Biochemist: How does an antibody grip a site where greasy helical side chains lie among glycine-rich loops and charges of both signs? The target is D-alanine--poly(phosphoribitol) ligase subunit 2 from Actinomycetes.

Target: MTTSSNRPAPESTGDPGTVQTDLLRFLEKRTGRVWATDADVFGTGGLSSLFAMELVVHLERTYGISVRGADLRMENFRTVLQMAALVERLRPPASGGPGA

Starting Fv: VH: EVQLVESGGGLVQPGGSLRLSCAASGFTSGFPGIHWVRQAPGKGLEWVASIMEFFSFISYADSVKGRFTISADTSKNTAYLQMNSLRAEDTAVYYCARHNFTRVVRRGRPHFEVKNYWGQGTLVTVSS VL: DIQMTQSPSSLSASVGDRVTITCRASQSIIKDLAWYQQKPGKAPKLLIYSASTLQSGVPSRFSGSRSGTDFTLTISSLQPEDFATYYCQQEMFLYFTFGQGTKVEIK

Computed backbone of the complex, before any changes:
């Protein structure tokens, strides 16, 4: 195993506070409401199935993840906290060496 | 090509039961949501029930709660509407409908497109 | 329960006319409103979703707008194929409610 690193590691995007802040901004922009991180975005009656799809695409695009199969469930999207936890679970770990 | 086909309609006496099927073909999306919508003769559209397997969520119109049950078999790409305790006012053409979400790029940015699909409908007549 | 009040119930128009159809929600649904077109004996066809987003393949003469709980479908220059019944539909709280419909007839 070589320790050579010609390519800097990507800037960390693993900070849950940054993911939460970005999601709160996204929700406010889409809904015109301010959200708490533990607010139920479906149970408070604010969202449609089309907006839920917007959320999935937003997470995949912004964080470079793929949400498929068992991860594609309402409980993973019900709050900003749960979406941030999903993002942390699905994205690759930060690398300190050269990525191929 | 995406296609939805309803089946199972027919003539039934009040208090009877029918099971409708909505078979889908040509879908490549992993985001199924299936809706039943009915239209009585000469009347407007009325939503009946939805199953959002994407969210593990089911909802019903108040007029059918307790009498109708929606379900899906993802292995057969088919949704069902079990209709019990049928009444004359349930007489209608029953449509199934689906959204299909695809990821696209527009002007260099990621987007999604929504396509909406409907079957041709199946007639349910509740009459003595 | 959210009520969708659609007006007018019918209208007569000529090819080339600008046609406007309105739908009012009994409470806020933000922008979660769709417009459908239905021709006799056919299934409905989605025209507009999220109040103003044009469905792929729908002509640009169709547009949608929102002002609070008031939603508008506009056909800028009516074509012969546009004579149909139009429905608004909301999807708030994962319930779906259709307006009563607007029949657009040839004058």
């Amino acid at each position: 195993m070589t320790t050579s690193s010609n390519r800097p590691a990507p800037e960390s995007t693993g900070d849950p506070g940054t993911v939460q802040t970005d999601l709160l901004r996204f929700l406010e922009k889409r809904t015109g409401r301010v959200w708490a991180t533990d607010a139920d975005v479906f149970g408070t009656g604010g969202l449609s199935s089309l907006f839920a799809m917007e959320l999935v695409v937003h997470l995949e695009r912004t964080y470079g993840i793929s949400v498929r199969g068992a991860d594609l469930r309402m409980e993973n999207f019900r709050t900003v906290l749960q979406m941030a936890a999903l993002v942390e679970r699905l994205r690759p770990p930060a690398s300190g060496g050269p990525g191929a | 090509e995406v296609q939805l086909v309803e089946s199972g309609g027919g003539l039934v006496q009040p208090g009877g039961s029918l099971r409708l099927s909505c078979a889908a073909s040509g879908f490549t999306s992993g985001f199924p949501g299936i809706h039943w919508v009915r239209q009585a003769p000469g009347k407007g559209l009325e939503w009946v029930a939805s199953i959002m397997e994407f969210f593990s969520f089911i909802s019903y119109a108040d007029s059918v709660k307790g009498r109708f049950t929606i379900s899906a078999d993802t292995s057969k790409n088919t949704a069902y509407l079990q209709m019990n305790s049928l009444r004359a006012e349930d007489t209608a053409v029953y449509y199934c409908a689906r959204h299909n979400f695809t990821r696209v790029v527009r002007r260099g940015r990621p987007h999604f497109e929504v396509k909406n699909y409907w079957g041709q409908g199946t007639l349910v007549t509740v009459s003595s | 329960d959210i009520q969708m009040t659609q007006s007018p119930s019918s209208l007569s128009a000529s090819v080339g006319d600008r046609v406007t159809i309105t739908c009012r929600a009994s409470q806020s649904i933000i922008k979660d409103l769709a417009w459908y077109q239905q021709k006799p004996g056919k299934a409905p066809k989605l025209l507009i979703y999220s109040a103003s987003t044009l469905q792929s393949g729908v002509p640009s003469r169709f547009s949608g707008s929102r002002s609070g709980t008031d939603f508008t479908l506009t056909i800028s220059s009516l074509q012969p194929e546009d004579f149909a019944t139009y429905y608004c539909q909301q999807e708030m709280f994962l319930y779906f409610t259709f307006g009563q419909g607007t029949k657009v007839e040839i004058k």

Structural biologist: All structures and binding outcomes here are computed, not measured. Numbering is sequential along each chain; H: and L: mark the antibody's heavy and light chains, and unprefixed residues are the target's.

Biochemist: Take H:M52Q/L:I30T/L:K31W. H:M52 grazes S49, L:I30 rests on T31, and L:K31 lies against the like-charged R30.

Structural biologist: The mutant is predicted to be neutral. Glutamine still grazes S49, threonine just reaches G46, and tryptophan packs on R30. Relieved repulsion may offset lost packing.

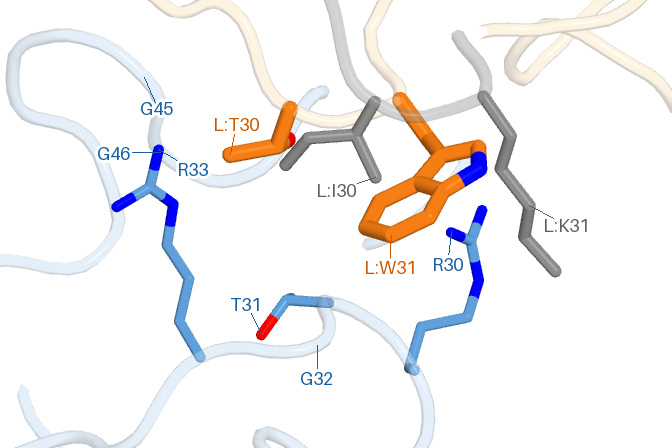
L:I30T and L:K31W near R30, T31 and G46, with old side chains gray, new ones orange and target residues blue. Dashes in these pictures mark polar contacts in a single prediction; the discussion ignores those that don't recur across predictions.

Biochemist: And H:F31R/L:S50D/L:E91S? H:F31 covers M53, V56 and L72, L:S50 brushes E54, and L:E91 contacts S48 and hydrogen-bonds to S49.

Structural biologist: It is predicted to bind more weakly, with no reliable pose. Charge on a hydrophobic patch, an acid beside E54 or lost hydrogen bonds could each be responsible.

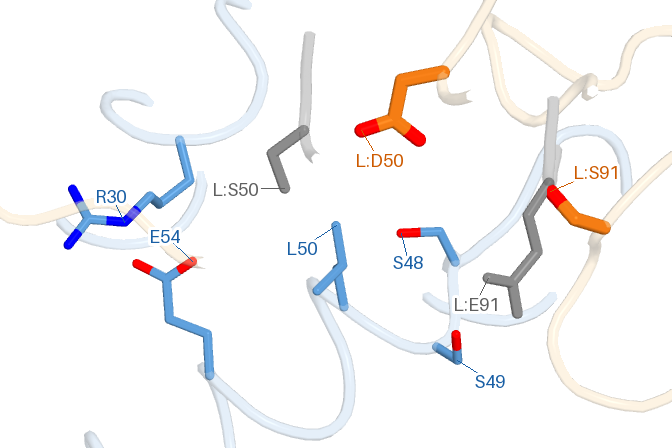
L:E91S and L:S50D near S48, S49 and E54.

Biochemist: What about L:S50Y alone, at that glancing E54 contact?

Structural biologist: Predicted binding is essentially unchanged. Tyrosine reaches L50 while H:F54 loses A52, perhaps an even trade.

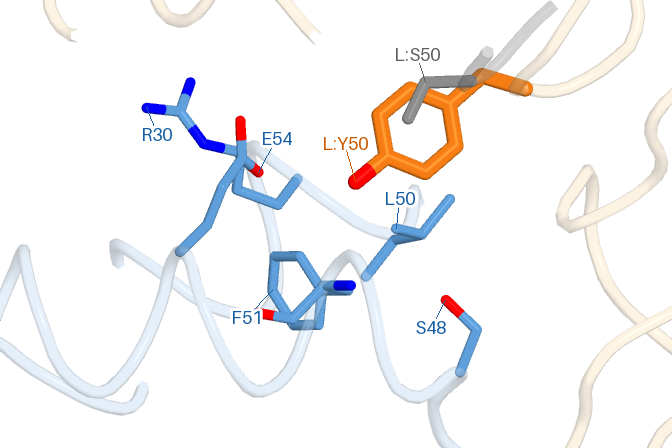
L:S50Y near L50 and E54.

Biochemist: L:D32R/L:E91Y/L:F93Q? L:D32 forms a salt bridge with R30 and touches S48, L:E91 bonds to S49, and L:F93 lies on G45.

Structural biologist: That is a poorer predicted binder, with uncertain placement. Arginine facing R30 could turn attraction into repulsion, though the other mutations may contribute.

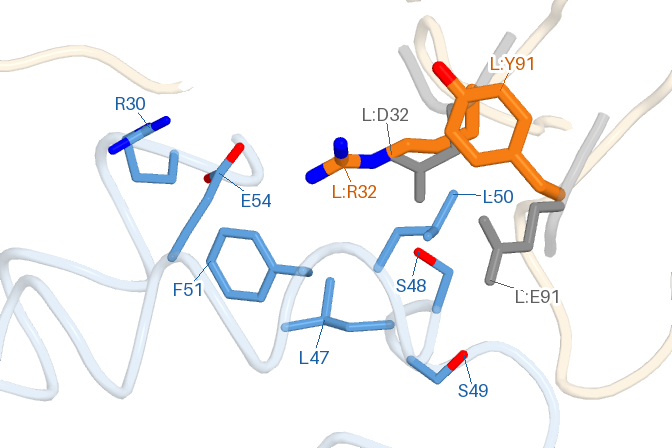
L:E91Y and L:D32R near R30, S48 and S49.

Biochemist: H:P110L changes a CDR-H3 proline that rests against R61.

Structural biologist: It is predicted to bind more tightly and becomes the working design. Leucine packs on V57, E60 and R61, and its backbone hydrogen-bonds to R61. H:F101 also gains S49, and H:R103 gains M53. The longer side chain probably covers more helix, and removing proline may let the loop settle.

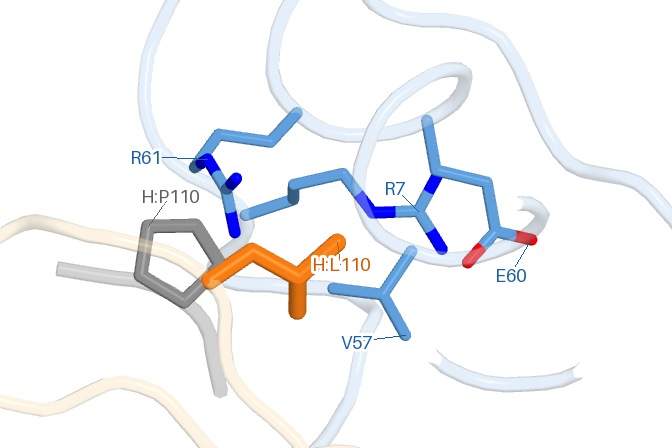
H:P110L near V57, E60 and R61, with the old binder laid onto the new pose.

Biochemist: Next, H:R109E/H:F112L/L:M92Q. H:R109 pairs with E11 but sits against R61, H:F112 covers M53, E54 and V57, and L:M92 skims G46 and L47.

Structural biologist: Together they are predicted to be neutral, so none is kept. Glutamate finds no lasting partner, leucine retains the ring's contacts, and glutamine skims the loop. Gains and losses could be cancelling.

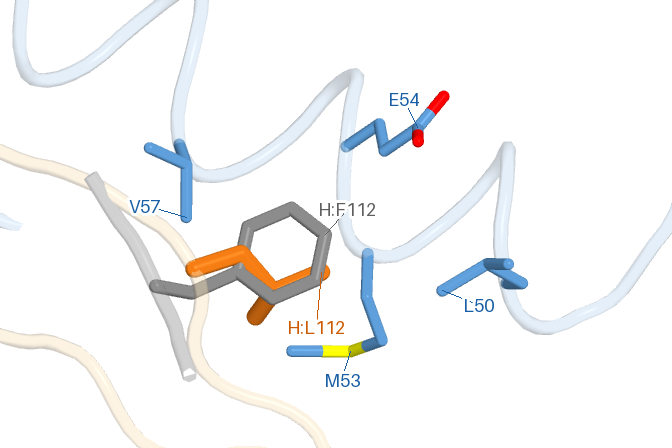
H:F112L near M53, E54 and V57.

Biochemist: H:F55Y/H:R109S/H:F112Y revisits two of those positions and changes H:F55, which contacts F42, A52 and M74.

Structural biologist: The set is predicted to be strongly deleterious, and no dependable pose emerges. Both new hydroxyls may be costly to bury against nonpolar surface, but serine also gives up the E11 salt bridge.

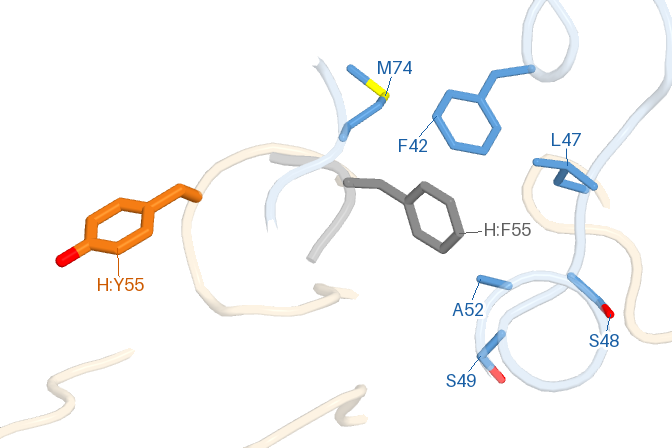
H:F55Y near F42, A52 and M74, with the mutant laid onto the earlier design's pose.

Biochemist: How about H:G33A/L:D32Y/L:F93S? H:G33 has no steady contact, L:D32 pairs with R30, and L:F93 now lies on G46.

Structural biologist: This better predicted binder becomes the working design. The pose shifts: tyrosine hydrogen-bonds to R30 and E54 and packs on F51 and E54, alanine grazes S49, and serine brushes G46, L47 and S48. Tyrosine plausibly suits that mix of charges and aromatic surface, but no mutation can be credited alone.

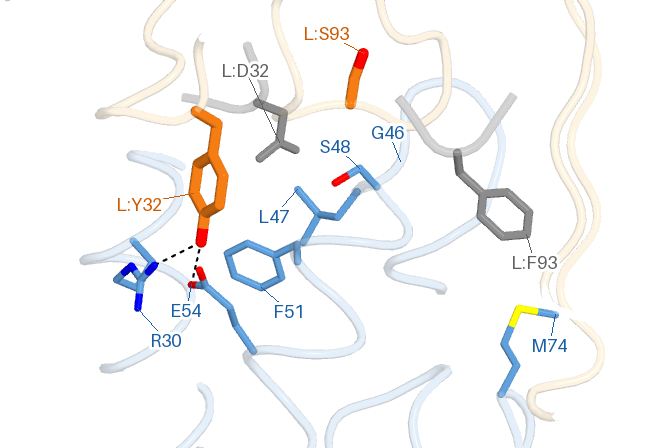
L:D32Y and L:F93S near R30, G46, F51 and E54.

Biochemist: Then H:F55Y/L:E91R/L:S93Y? H:F55 now nestles among A52, L72, R73, M74 and F77, with a backbone hydrogen bond to M74. L:E91 touches L50 and bonds through its backbone to S48, beside L:S93's light loop contacts.

Structural biologist: Predicted binding is much weaker, with no trustworthy pose. The hydroxyl at H:55 is again suspect, although charge reversal or crowding in CDR-L3 could also explain it.

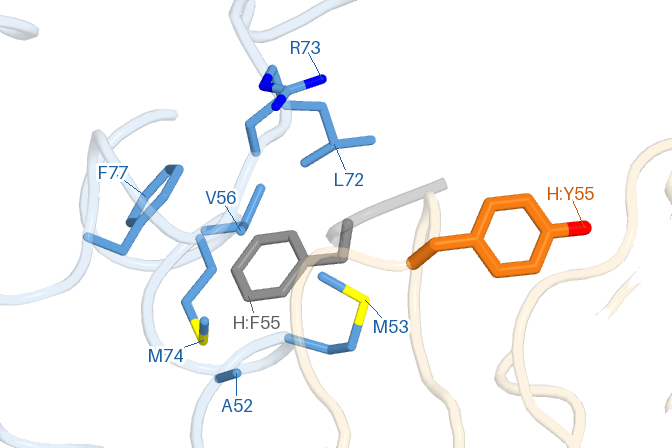
H:F55Y near A52, L72, M74 and F77, with the mutant laid onto the earlier design's pose.

Biochemist: What does H:F55W do alone in that pocket?

Structural biologist: It is a far poorer predicted binder. Tryptophan touches F42, A52, M74 and F77 but loses L72, R73 and the M74 backbone bond, while H:S56 loses its hydrogen bond to R73. The larger ring probably cannot seat the same way.

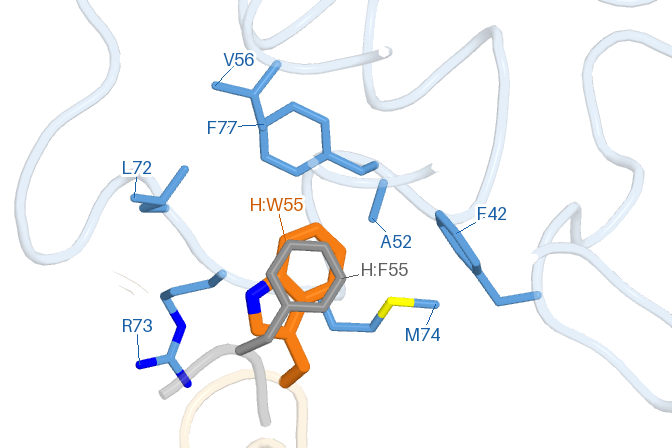
H:F55W near F42, A52, M74 and F77.

Biochemist: Consider H:F57R/L:Y32N/L:L94E. H:F57 covers F42, S49 and M74, L:Y32 bridges R30 and E54, and L:L94 packs and backbone-bonds with G46.

Structural biologist: Predicted binding stays about level, and the working design stands. The pose shifts: arginine keeps only M74, asparagine touches S48, and glutamate has no stable contact. H:F31 regains M53 and H:F54 gains A52, but the contacts do not fully explain this tolerance.

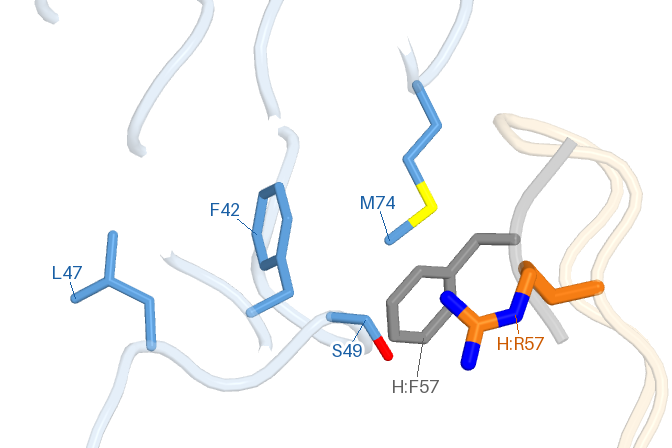
H:F57R near F42, S49 and M74.

Biochemist: And L:S93R, where serine brushes G46, L47 and S48?

Structural biologist: The mutation is predicted to be deleterious. Arginine packs on G45, L:K31 comes near R30, and the H:S56 bond to R73 disappears. A long cation may unsettle the fit along this loop.

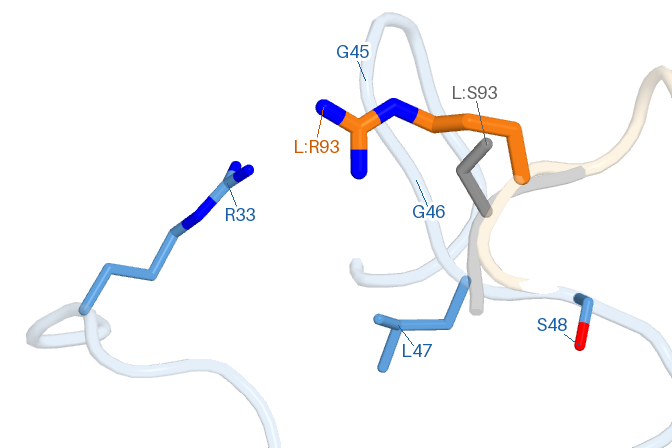
L:S93R near G45, G46, L47 and S48.

Biochemist: H:R103V? The arginine makes a salt bridge with E60 and a hydrogen bond to the V67 backbone.

Structural biologist: It is predicted to bind far more weakly, without a credible pose. Valine can make neither interaction, so the arginine likely anchors CDR-H3.

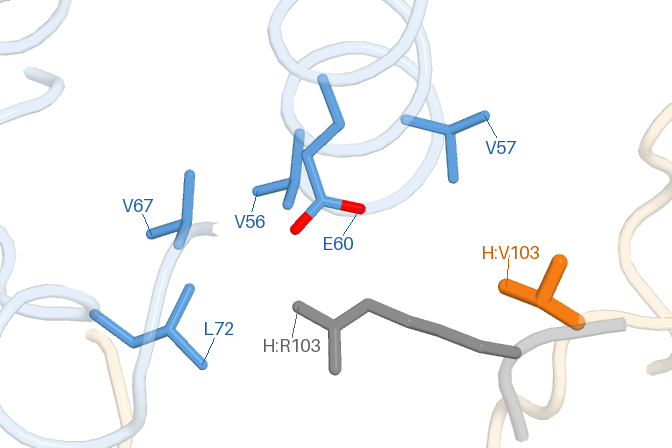
H:R103V near E60 and V67.

Biochemist: What about H:F112L by itself? The ring currently sits on M53, V56 and V57.

Structural biologist: Here it is predicted to be beneficial, and it joins the working design. Leucine packs on M53, E54 and V57, and L:M92 gains a backbone hydrogen bond to S48, although H:H99 loses L50. A smaller hydrophobe may seat better. Earlier, its companion mutations or the different background may have masked this.

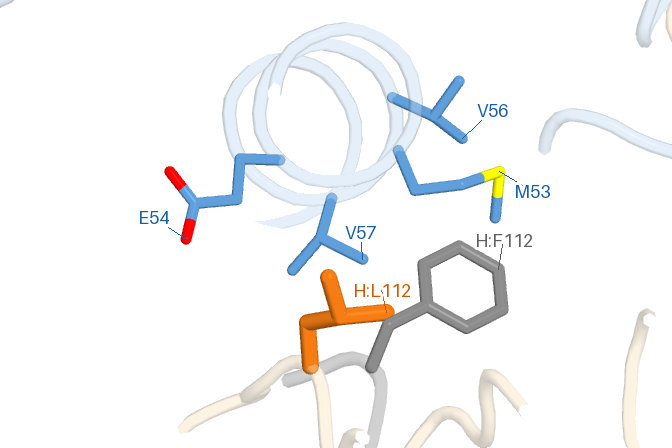
H:F112L near M53, E54, V56 and V57.

Biochemist: And H:F55L, in the pocket lined by A52, L72, R73, M74 and F77?

Structural biologist: That mutant is predicted to bind more weakly. Leucine keeps L72, R73 and M74 but misses A52, F77 and the backbone bond, and L:M92 loses its bond to S48. It probably underfills the pocket.

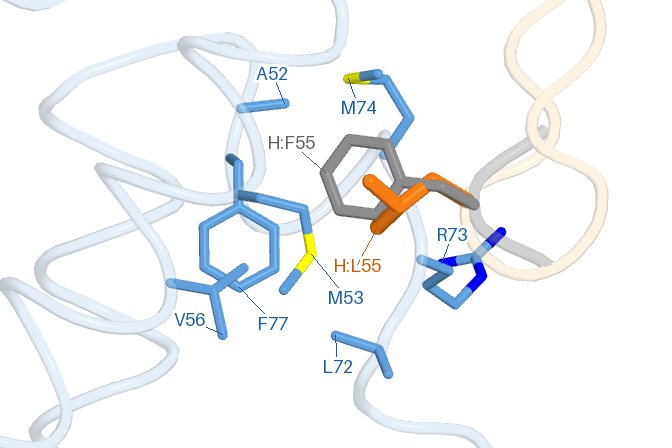
H:F55L near A52, L72, M74 and F77.

Biochemist: Which design comes out best overall?

Structural biologist: H:G33A/H:P110L/H:F112L/L:D32Y/L:F93S, a far better predicted binder than the start, with a confidently modelled interface.

Its sequence: VH: EVQLVESGGGLVQPGGSLRLSCAASGFTSGFPAIHWVRQAPGKGLEWVASIMEFFSFISYADSVKGRFTISADTSKNTAYLQMNSLRAEDTAVYYCARHNFTRVVRRGRLHLEVKNYWGQGTLVTVSS VL: DIQMTQSPSSLSASVGDRVTITCRASQSIIKYLAWYQQKPGKAPKLLIYSASTLQSGVPSRFSGSRSGTDFTLTISSLQPEDFATYYCQQEMSLYFTFGQGTKVEIK

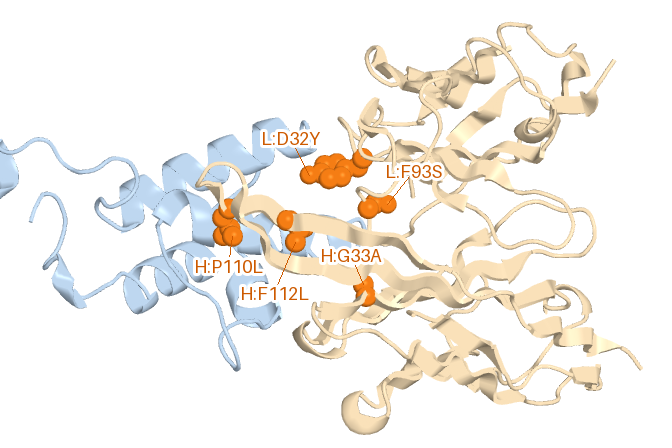
The final complex, target pale blue and binder pale orange, with side chains that differ from the start as orange spheres.

Biochemist: So what does this target want?

Structural biologist: The predictions favor phenylalanine at H:55, filling the pocket by M74 and F77; arginine at H:103, holding E60 and the V67 backbone; and leucines at H:110 and H:112, along the helix from M53 to R61. H:F31, H:F54 and H:F101 add hydrophobic cover over L50, M53 and L72, while CDR-L3 backbone bonds hold G46 and S48. Alanine at H:33, tyrosine at L:32 and serine at L:93 are favored as a set, though the tyrosine appears replaceable.

They disfavor tryptophan or leucine at H:55, valine at H:103 and arginine at L:93. Tyrosine at H:55 and replacements of L:E91 also look risky, but that evidence comes only from combined mutations.